The binder covered a largely helical surface on an ANTAR domain-containing protein from Streptosporangiaceae, where nonpolar side chains lay among acidic and polar ones. It was a nanobody of 126 residues, numbered here sequentially along the chain rather than by an antibody scheme.

Target sequence: MLSKPENAEFIASARGQLASGVALDDILLAMKETGFTPIDCIRAIIDLTGRPLAEAQATLIHSPAWAHLDT

Starting nanobody: QVQLQESGGGLVAAGGSLRLSCAASGNTSNIKVMGWYRQAPGKERELVASIHRVGITNYADSVKGRFTISRDNAKNTVYLAMASLKPEDTAVYYCAATSRAGRGKFPYRVEDMDYWGQGTQVTVSS

In silico complex, binder last:
């Protein structure tokens, strides 16, 4: 969960975009382009998809935008 | 090189509506974010609304529920639908865009923008 009020607006808009058919990978790219941290992105994946933490972490590092974090 | 051209400004009575358009031309393939900013006389330029190319939006608190930003990525054009206009909305409205990867804060700030239009006047009479 992103903790700041302005980040709640981002997540709400992102949820609307997902419902419209935008891919999660494109949302994750937008988060990187906006300057969110990997931790914030993992929290967003949990919020947007309901995936447990380990799966959310895997989702992030397998995404094109964030694959450079794979260690 | 990106050029931005605003249109749709004018004079409108309080409570009225306007729709601004901004067409981007030039090397537009790398534009990540477009937005609308405004500057009233004697004030600093401030964010009104911005939109990421994926469709994620943000709004200044003063315009939430009244203004809607949208984008046609195929045309590289952004729109600002303004409803329930107030005299306090009177300003020059600028279109802006950035191609930079994010070191900006959410929401997108004036400092984050690479390209600016010349502005269009919106005047709301009481």
């Amino acid at each position: 969960m992103l903790s700041k009020p302005e980040n709640a607006e981002f997540i709400a808009s992102a949820r609307g975009q997902l419902a419209s058919g935008v891919a999660l990978d494109d949302i994750l790219l937008a988060m990187k382009e906006t300057g969110f941290t990997p931790i914030d992105c993992i929290r967003a994946i949990i919020d947007l998809t309901g995936r447990p933490l380990a799966e959310a972490q895997a989702t992030l590092i397998h995404s094109p935008a964030w694959a450079h974090l794979d260690t | 090189q990106v050029q931005l051209q605003e249109s749709g400004g004018g004079l409108v009575a309080a409570g009225g509506s306007l729709r601004l358009s901004c067409a981007a031309s030039g090397n537009t393939s790398n534009i990540k974010v477009m937005g609308w900013y405004r500057q009233a006389p004697g004030k600093e330029r401030e964010l009104v609304a911005s939109i990421h190319r994926v469709g994620i939006t943000n709004y200044a608190d003063s315009v939430k529920g009244r203004f809607t930003i949208s984008r046609d990525n195929a045309k590289n054009t952004v729109y600002l639908a303004m409803a329930s206009l107030k005299p306090e909305d009177t300003a020059v409205y600028y279109c802006a865009a950035t191609s930079r990867a994010g070191r900006g804060k959410f929401p997108y700030r004036v400092e984050d923008m690479d390209y600016w239009g010349q502005g269009t006047q919106v005047t709301v009479s009481s």

At the outset, the nanobody's CDR2 lay across the target helices bearing Phe10 and Ala30, while CDR3 reached toward target Glu33 and Thr34. Each variant carried substitutions in the nanobody and was compared with the running best. All structures and binding effects were model predictions, and experiments might show something different.

## Variant 1

Ile56Val, Phe106Leu and Tyr108Phe together gave a large predicted loss. Binder Ile56 had packed against target Phe10, Ala14 and Ile27, Phe106 against target Phe10 and Thr34, and Tyr108 had hydrogen-bonded to target Thr34. The variant could not be placed reliably. Shrinking the nonpolar side chains and removing the hydroxyl may each have contributed.

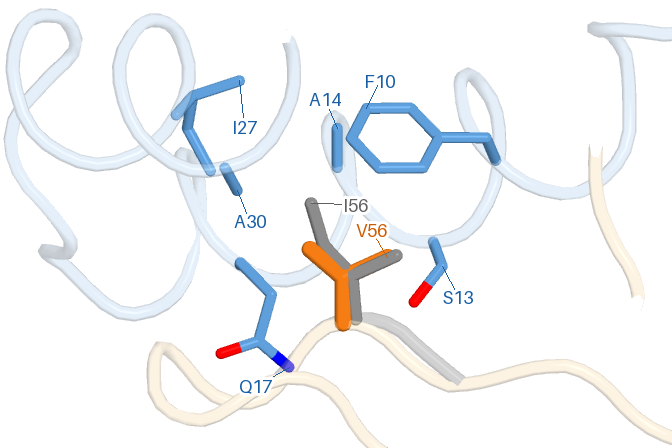
Ile56Val near target Phe10, Ala14 and Ile27, with the old side chain gray, the new one orange and target residues blue. Only one of the repeated predictions is pictured each time, with dashes for its possible hydrogen bonds; some don't hold up in repeat predictions, and the text doesn't count them.

## Variant 2

Ile56Pro with Asn58Tyr was strongly disfavored by the calculation. No dependable pose replaced the packing of binder Ile56 on target Phe10 and of binder Asn58 on target Glu9. Proline restricts the backbone and may have distorted CDR2, although the bulky tyrosine could also have interfered.

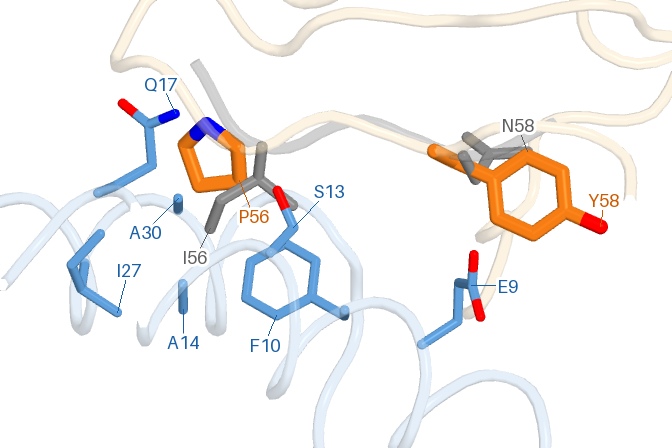
Ile56Pro and Asn58Tyr beside target Glu9, Phe10 and Ala14.

## Variant 3

A large predicted loss followed Lys32Arg, Gly55Phe, Thr57Tyr and Asn58Gly, and the binding mode became uncertain. The binder's Gly55 backbone had hydrogen-bonded to target Gln17, and its Thr57 to target Ser13 through both backbone and side chain. Aromatic rings plausibly crowded this close approach.

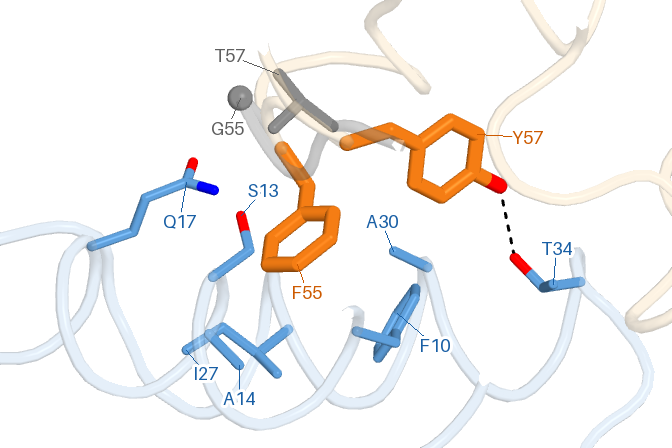
Gly55Phe and Thr57Tyr near target Ser13 and Gln17.

## Variant 4

Ala101Phe, Lys105Tyr and Asp114Glu were favored by the calculation and became the running best. Binder Ala101 had only grazed target Glu33, whereas the phenylalanine packed on target Lys32 and Glu33, whose side-chain carbons can support a ring. Binder Tyr105 brushed target Thr34, and Glu114 made no lasting contact. Binder Asn58 gained a hydrogen bond to target Glu9, while Tyr108 exchanged its bond to target Thr34 for one to the Glu33 backbone. The ring at 101 was a plausible, but not isolated, source of the gain.

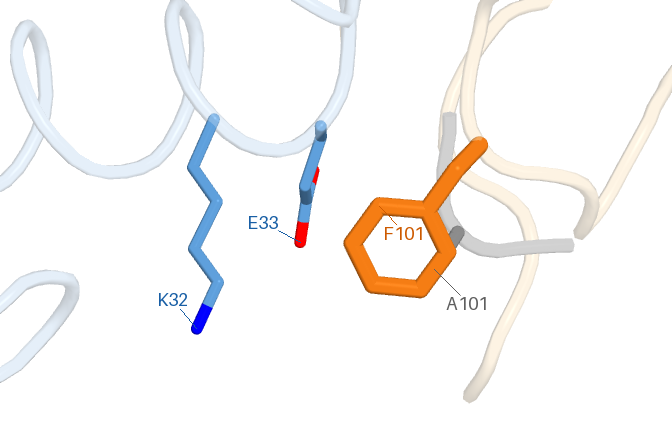
Ala101Phe beside target Lys32 and Glu33.

## Variant 5

Lys32Tyr, Ile56Phe, Phe101Leu and Tyr108Glu produced a large predicted loss, with no trustworthy pose. Binder Lys32, in CDR1, had rested on target Glu33, as had Phe101. Among several possible causes, glutamate at 108 would have brought negative charge near that same acidic residue.

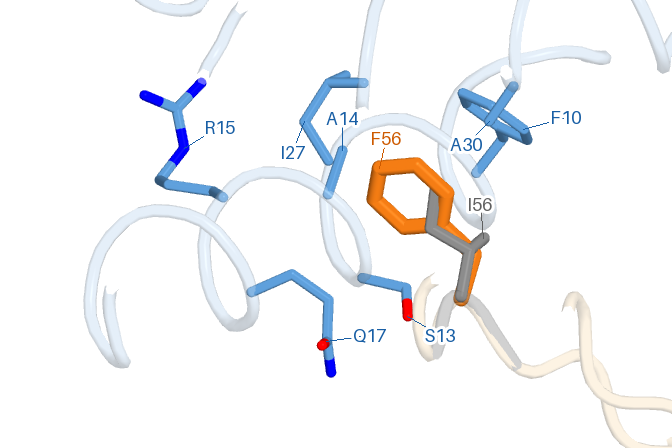
Ile56Phe, overlaid on the earlier pose, near target Phe10 and Ala14.

## Variant 6

The calculation strongly disfavored His52Tyr, Phe101Ala, Tyr105Lys and Phe106Met. Binder His52 had packed on target Ala30 and hydrogen-bonded to Glu33; the longer tyrosine engaged target Phe10 and Thr34 instead. Binder Met106 kept its predecessor's partners, but Ala101 no longer reached target Lys32, and binder Arg53 lost its salt bridge to target Glu33. A weaker hold on that glutamate may explain the result.

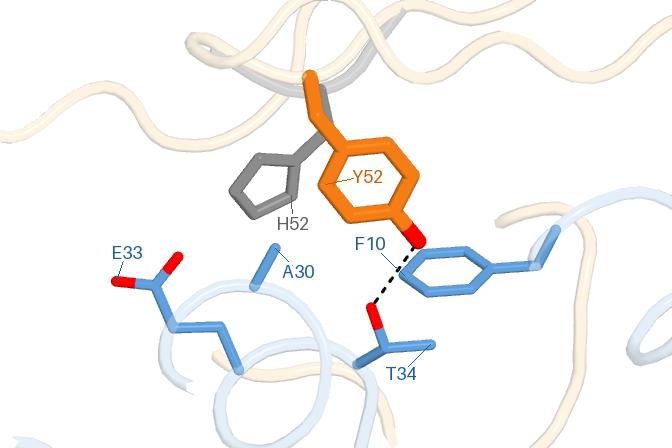
His52Tyr among target Phe10, Ala30, Glu33 and Thr34.

## Variant 7

Tyr59Leu with Tyr108Leu brought a large predicted loss. The leucines packed on target Glu9 and Thr34, respectively, but the hydrogen bonds from the binder's Tyr59 backbone to target Glu9 and from Tyr108 to the target's Glu33 backbone disappeared. CDR2 also lost contacts with target Gln17 and Asp26, suggesting that the loop had shifted.

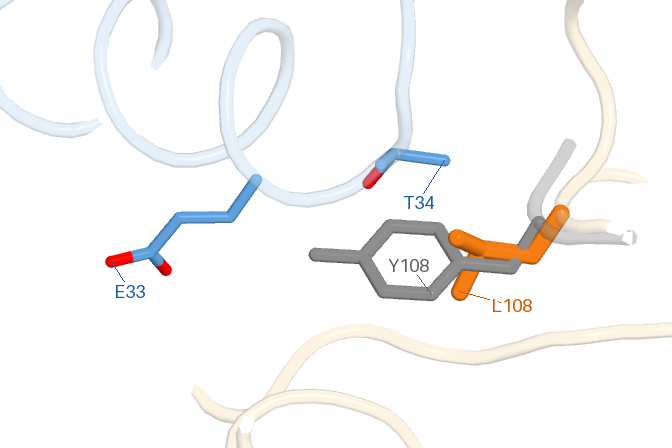
Tyr108Leu near target Glu33 and Thr34, with the old binder overlaid on the new pose.

## Variant 8

Lys32Arg, Phe101His and Arg103Tyr were heavily disfavored by the calculation and left the pose unresolved. Binder Arg103 had only skimmed target Thr34, but the other positions had packed on target Glu33. Histidine may have covered that surface less well than phenylalanine, though the contacts offered no clear explanation.

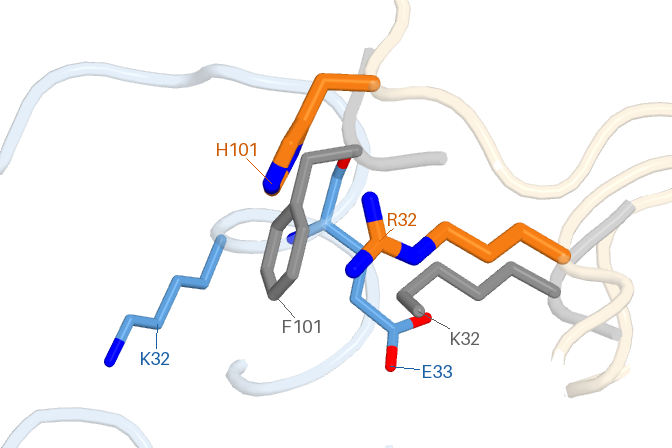
Phe101His and Lys32Arg beside target Lys32 and Glu33.

## Variant 9

For Arg53Pro with Gly104Leu, the predicted loss was large and no convincing complex emerged. Proline removed the charge that paired with target Glu33. Binder Gly104 had shared a backbone hydrogen bond with target Thr34, an arrangement that might not accommodate a side chain.

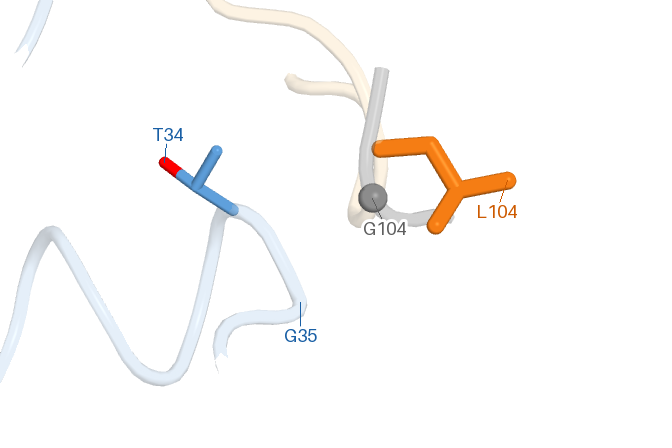
Gly104Leu beside target Thr34 and Gly35.

## Variant 10

Lys32His, Ile56Tyr and Tyr108Asn also gave a large predicted loss, without a reliable pose. Tyrosine may have been too bulky for the place of binder Ile56 against target Phe10 and Ala14, and asparagine too short to reach the target's Glu33 backbone.

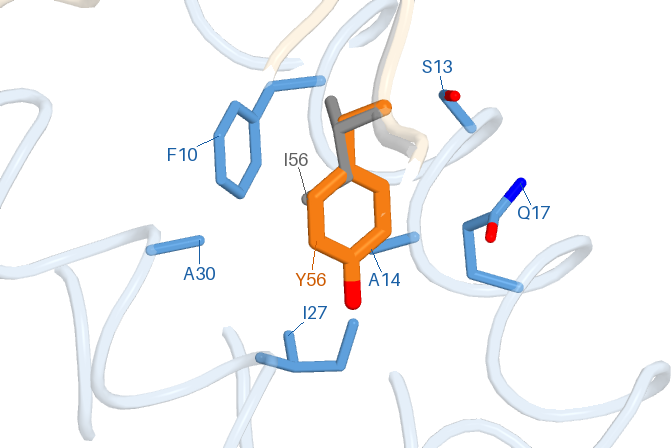
Ile56Tyr, overlaid on the earlier pose, near target Phe10 and Ala14.

## Variant 11

Tyr105His with Phe106Met gave a predicted gain and was carried forward. Binder residue 105 went from brushing target Thr34 to packing on target Glu6, a reasonable partner for a polar imidazole, and binder His52 added packing on target Glu33. These may have offset the lighter contact of binder Met106 with target Phe10 and Thr34, and the loss of Tyr108 packing on the latter.

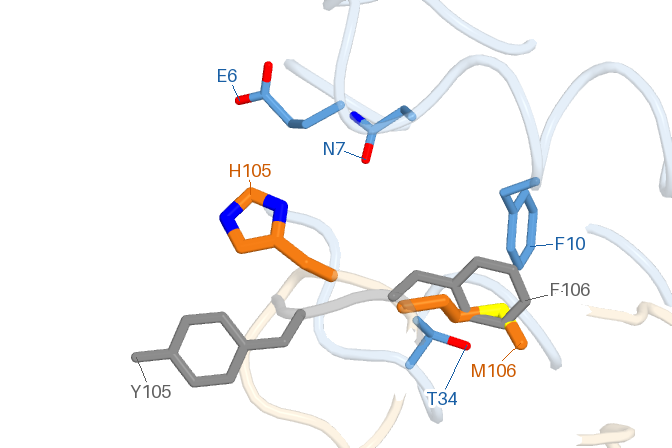
Tyr105His and Phe106Met near target Glu6, Phe10 and Thr34.

## Variant 12

Arg53Ala, Val54Ile and Gly55Leu were strongly disfavored by the calculation, which found no credible placement. Alanine could not keep the salt bridge to target Glu33, and the larger side chains at 54 and 55 may have crowded target Asp26 and Gln17.

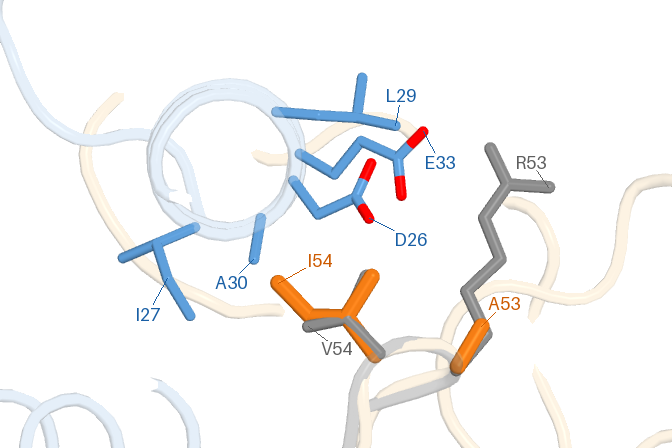
Val54Ile and Arg53Ala, overlaid on the earlier pose, near target Asp26, Ala30 and Glu33.

## Variant 13

Val54Ala, Asn58Ser, Met106Phe and Glu111Ser yielded a predicted gain and became the running best. Binder Ala54 gave up firm packing on target Asp26, Ser58 hydrogen-bonded to target Glu9 where asparagine had only packed, and Ser111 made no steady contact. The restored Phe106 covered target Glu9, Phe10 and Thr34. Binder Ile56 added packing on target Ser13, and Tyr108 regained its packing and hydrogen bond on target Thr34. These changes apparently outweighed losses that included the bond from binder Gly55 to target Gln17 and the salt bridge from framework Lys64 to target Glu9.

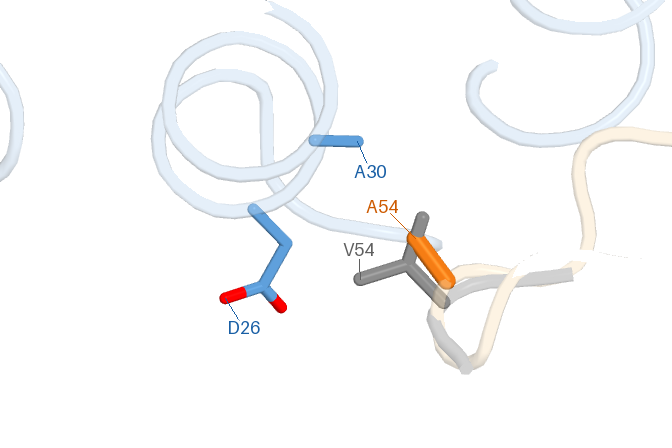
Val54Ala near target Asp26 and Ala30.

## Variant 14

Phe106Arg with Pro107Ser led to a large predicted loss. The arginine only grazed target Glu6 and Thr34, giving up the packing on target Phe10, and the serine lost proline's light touch on target Glu9. A charged side chain probably suited this patch poorly, and removing proline may have loosened CDR3.

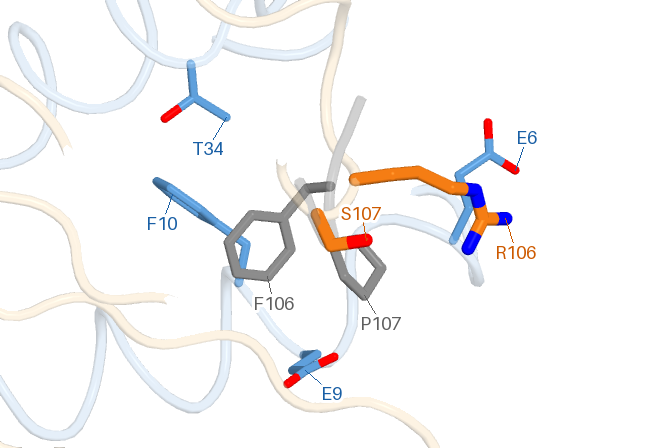
Phe106Arg and Pro107Ser near target Glu6, Glu9, Phe10 and Thr34.

## Variant 15

The calculation heavily disfavored Ser58Tyr, Tyr59Met, Phe106Tyr and Tyr108Arg. Binder residues 58 and 59 lost their hydrogen bonds to target Glu9, Arg108 made no stable contact, and Tyr106 retained only target Thr34. Binder Thr57 also lost its side-chain bond to target Ser13, consistent with a broad loosening of the interface.

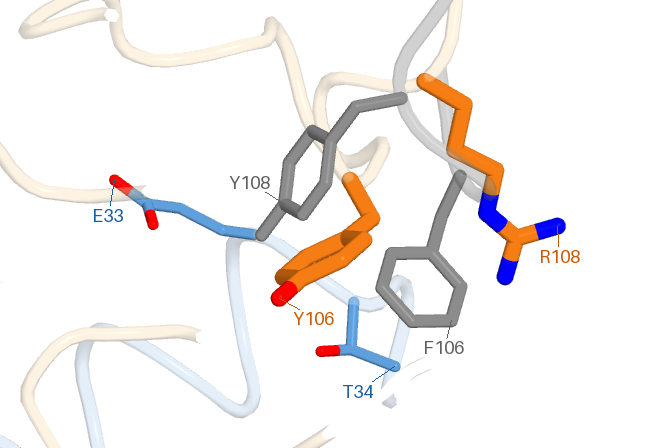
Phe106Tyr and Tyr108Arg near target Glu33 and Thr34, with the old binder overlaid on the new pose.

## Variant 16

Thr57Arg, Gly104Asp and Tyr108His incurred a large predicted loss and left the pose in doubt. Binder Thr57 had hydrogen-bonded to target Ser13, and Gly104 and Tyr108 to target Thr34. The replacements differed in size and reach, and may have broken these bonds.

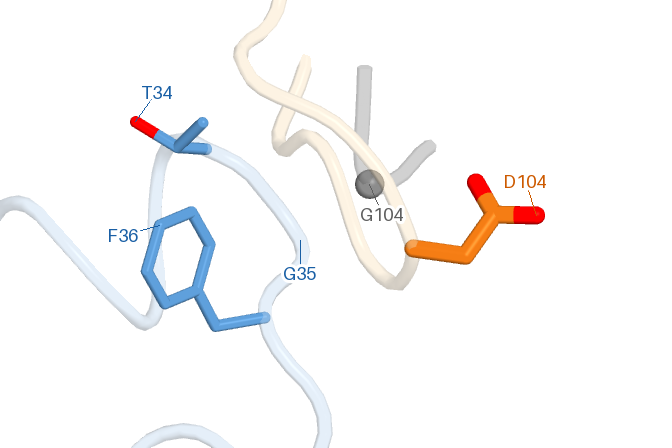
Gly104Asp, overlaid on the earlier pose, near target Thr34, Gly35 and Phe36.

## Variant 17

His52Asn with Gly102Asp was strongly disfavored by the calculation, and no dependable pose resulted. Both positions had hydrogen-bonded to target Glu33, the glycine backbone to backbone. Asparagine may have fallen short, while aspartate would have added bulk and like charge beside the glutamate.

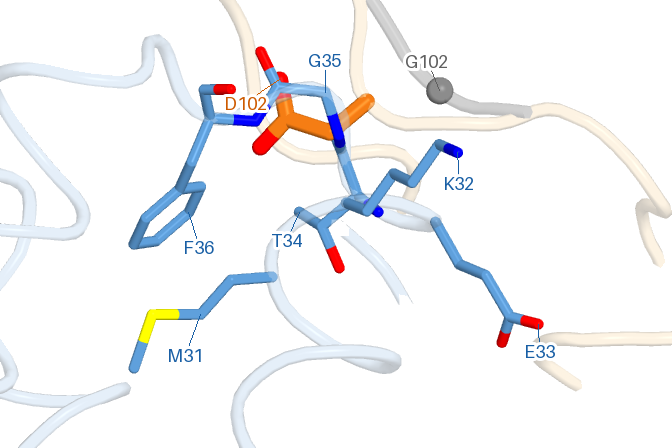
Gly102Asp, overlaid on the earlier pose, near target Lys32, Glu33 and Thr34.

## Variant 18

Arg53Glu, Ile56Tyr and Phe101Leu gave a large predicted loss, with no settled binding mode. Reversing the charge at 53 probably turned attraction to target Glu33 into repulsion, although packing on target Phe10 and Lys32 may also have suffered.

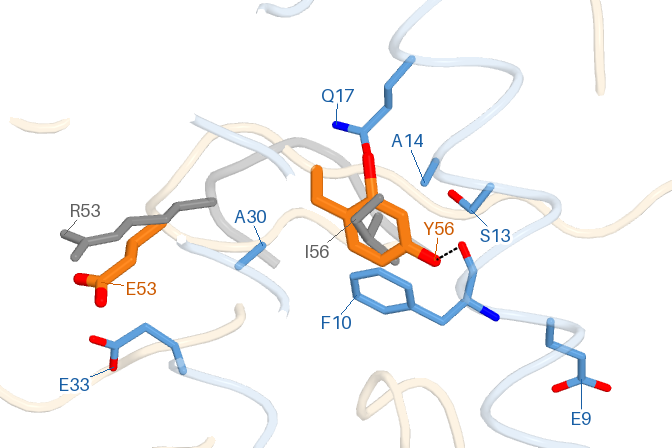
Ile56Tyr and Arg53Glu near target Phe10, Ala14 and Glu33.

## The resulting design

Variant 13 was the best overall, with a confidently modelled interface and a large predicted gain over the start. It carried Val54Ala, Asn58Ser, Ala101Phe, Lys105His, Glu111Ser and Asp114Glu.

Final nanobody: QVQLQESGGGLVAAGGSLRLSCAASGNTSNIKVMGWYRQAPGKERELVASIHRAGITSYADSVKGRFTISRDNAKNTVYLAMASLKPEDTAVYYCAATSRFGRGHFPYRVSDMEYWGQGTQVTVSS

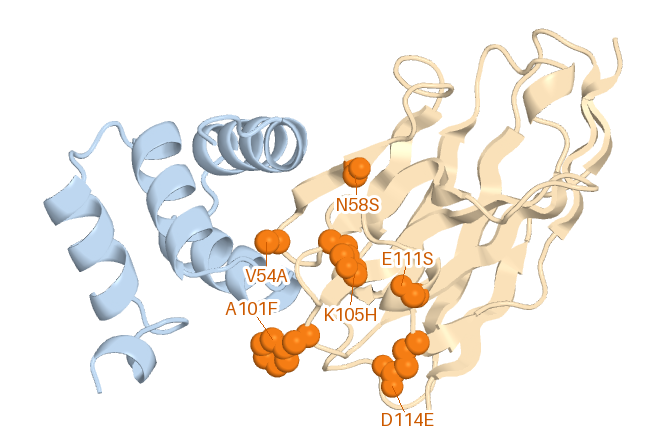
The final complex, with the target pale blue, the binder pale orange and side chains that differ from the start as orange spheres.

Because substitutions always came in groups, individual preferences remained inferences. The predictions favored surrounding target Glu33 with binder Lys32, a hydrogen-bonding His52, a positive Arg53 and the ring of Phe101. Over target Phe10, they favored branched, nonpolar Ile56 and aromatic Phe106, although methionine at 106 was tolerated alongside His105. Small hydroxyl side chains at binder 57 and 58 suited target Ser13 and Glu9, supported by the Tyr59 backbone. Glycines at binder 102 and 104 bonded to the target backbone at Glu33 and Thr34, and Tyr108 supplied both packing and a hydrogen bond.

The calculation disfavored variants that replaced binder Ile56, Arg53 or Tyr108, introduced proline into CDR2, put larger side chains at 55, 57, 58, 102 or 104, or placed acidic groups near target Glu33.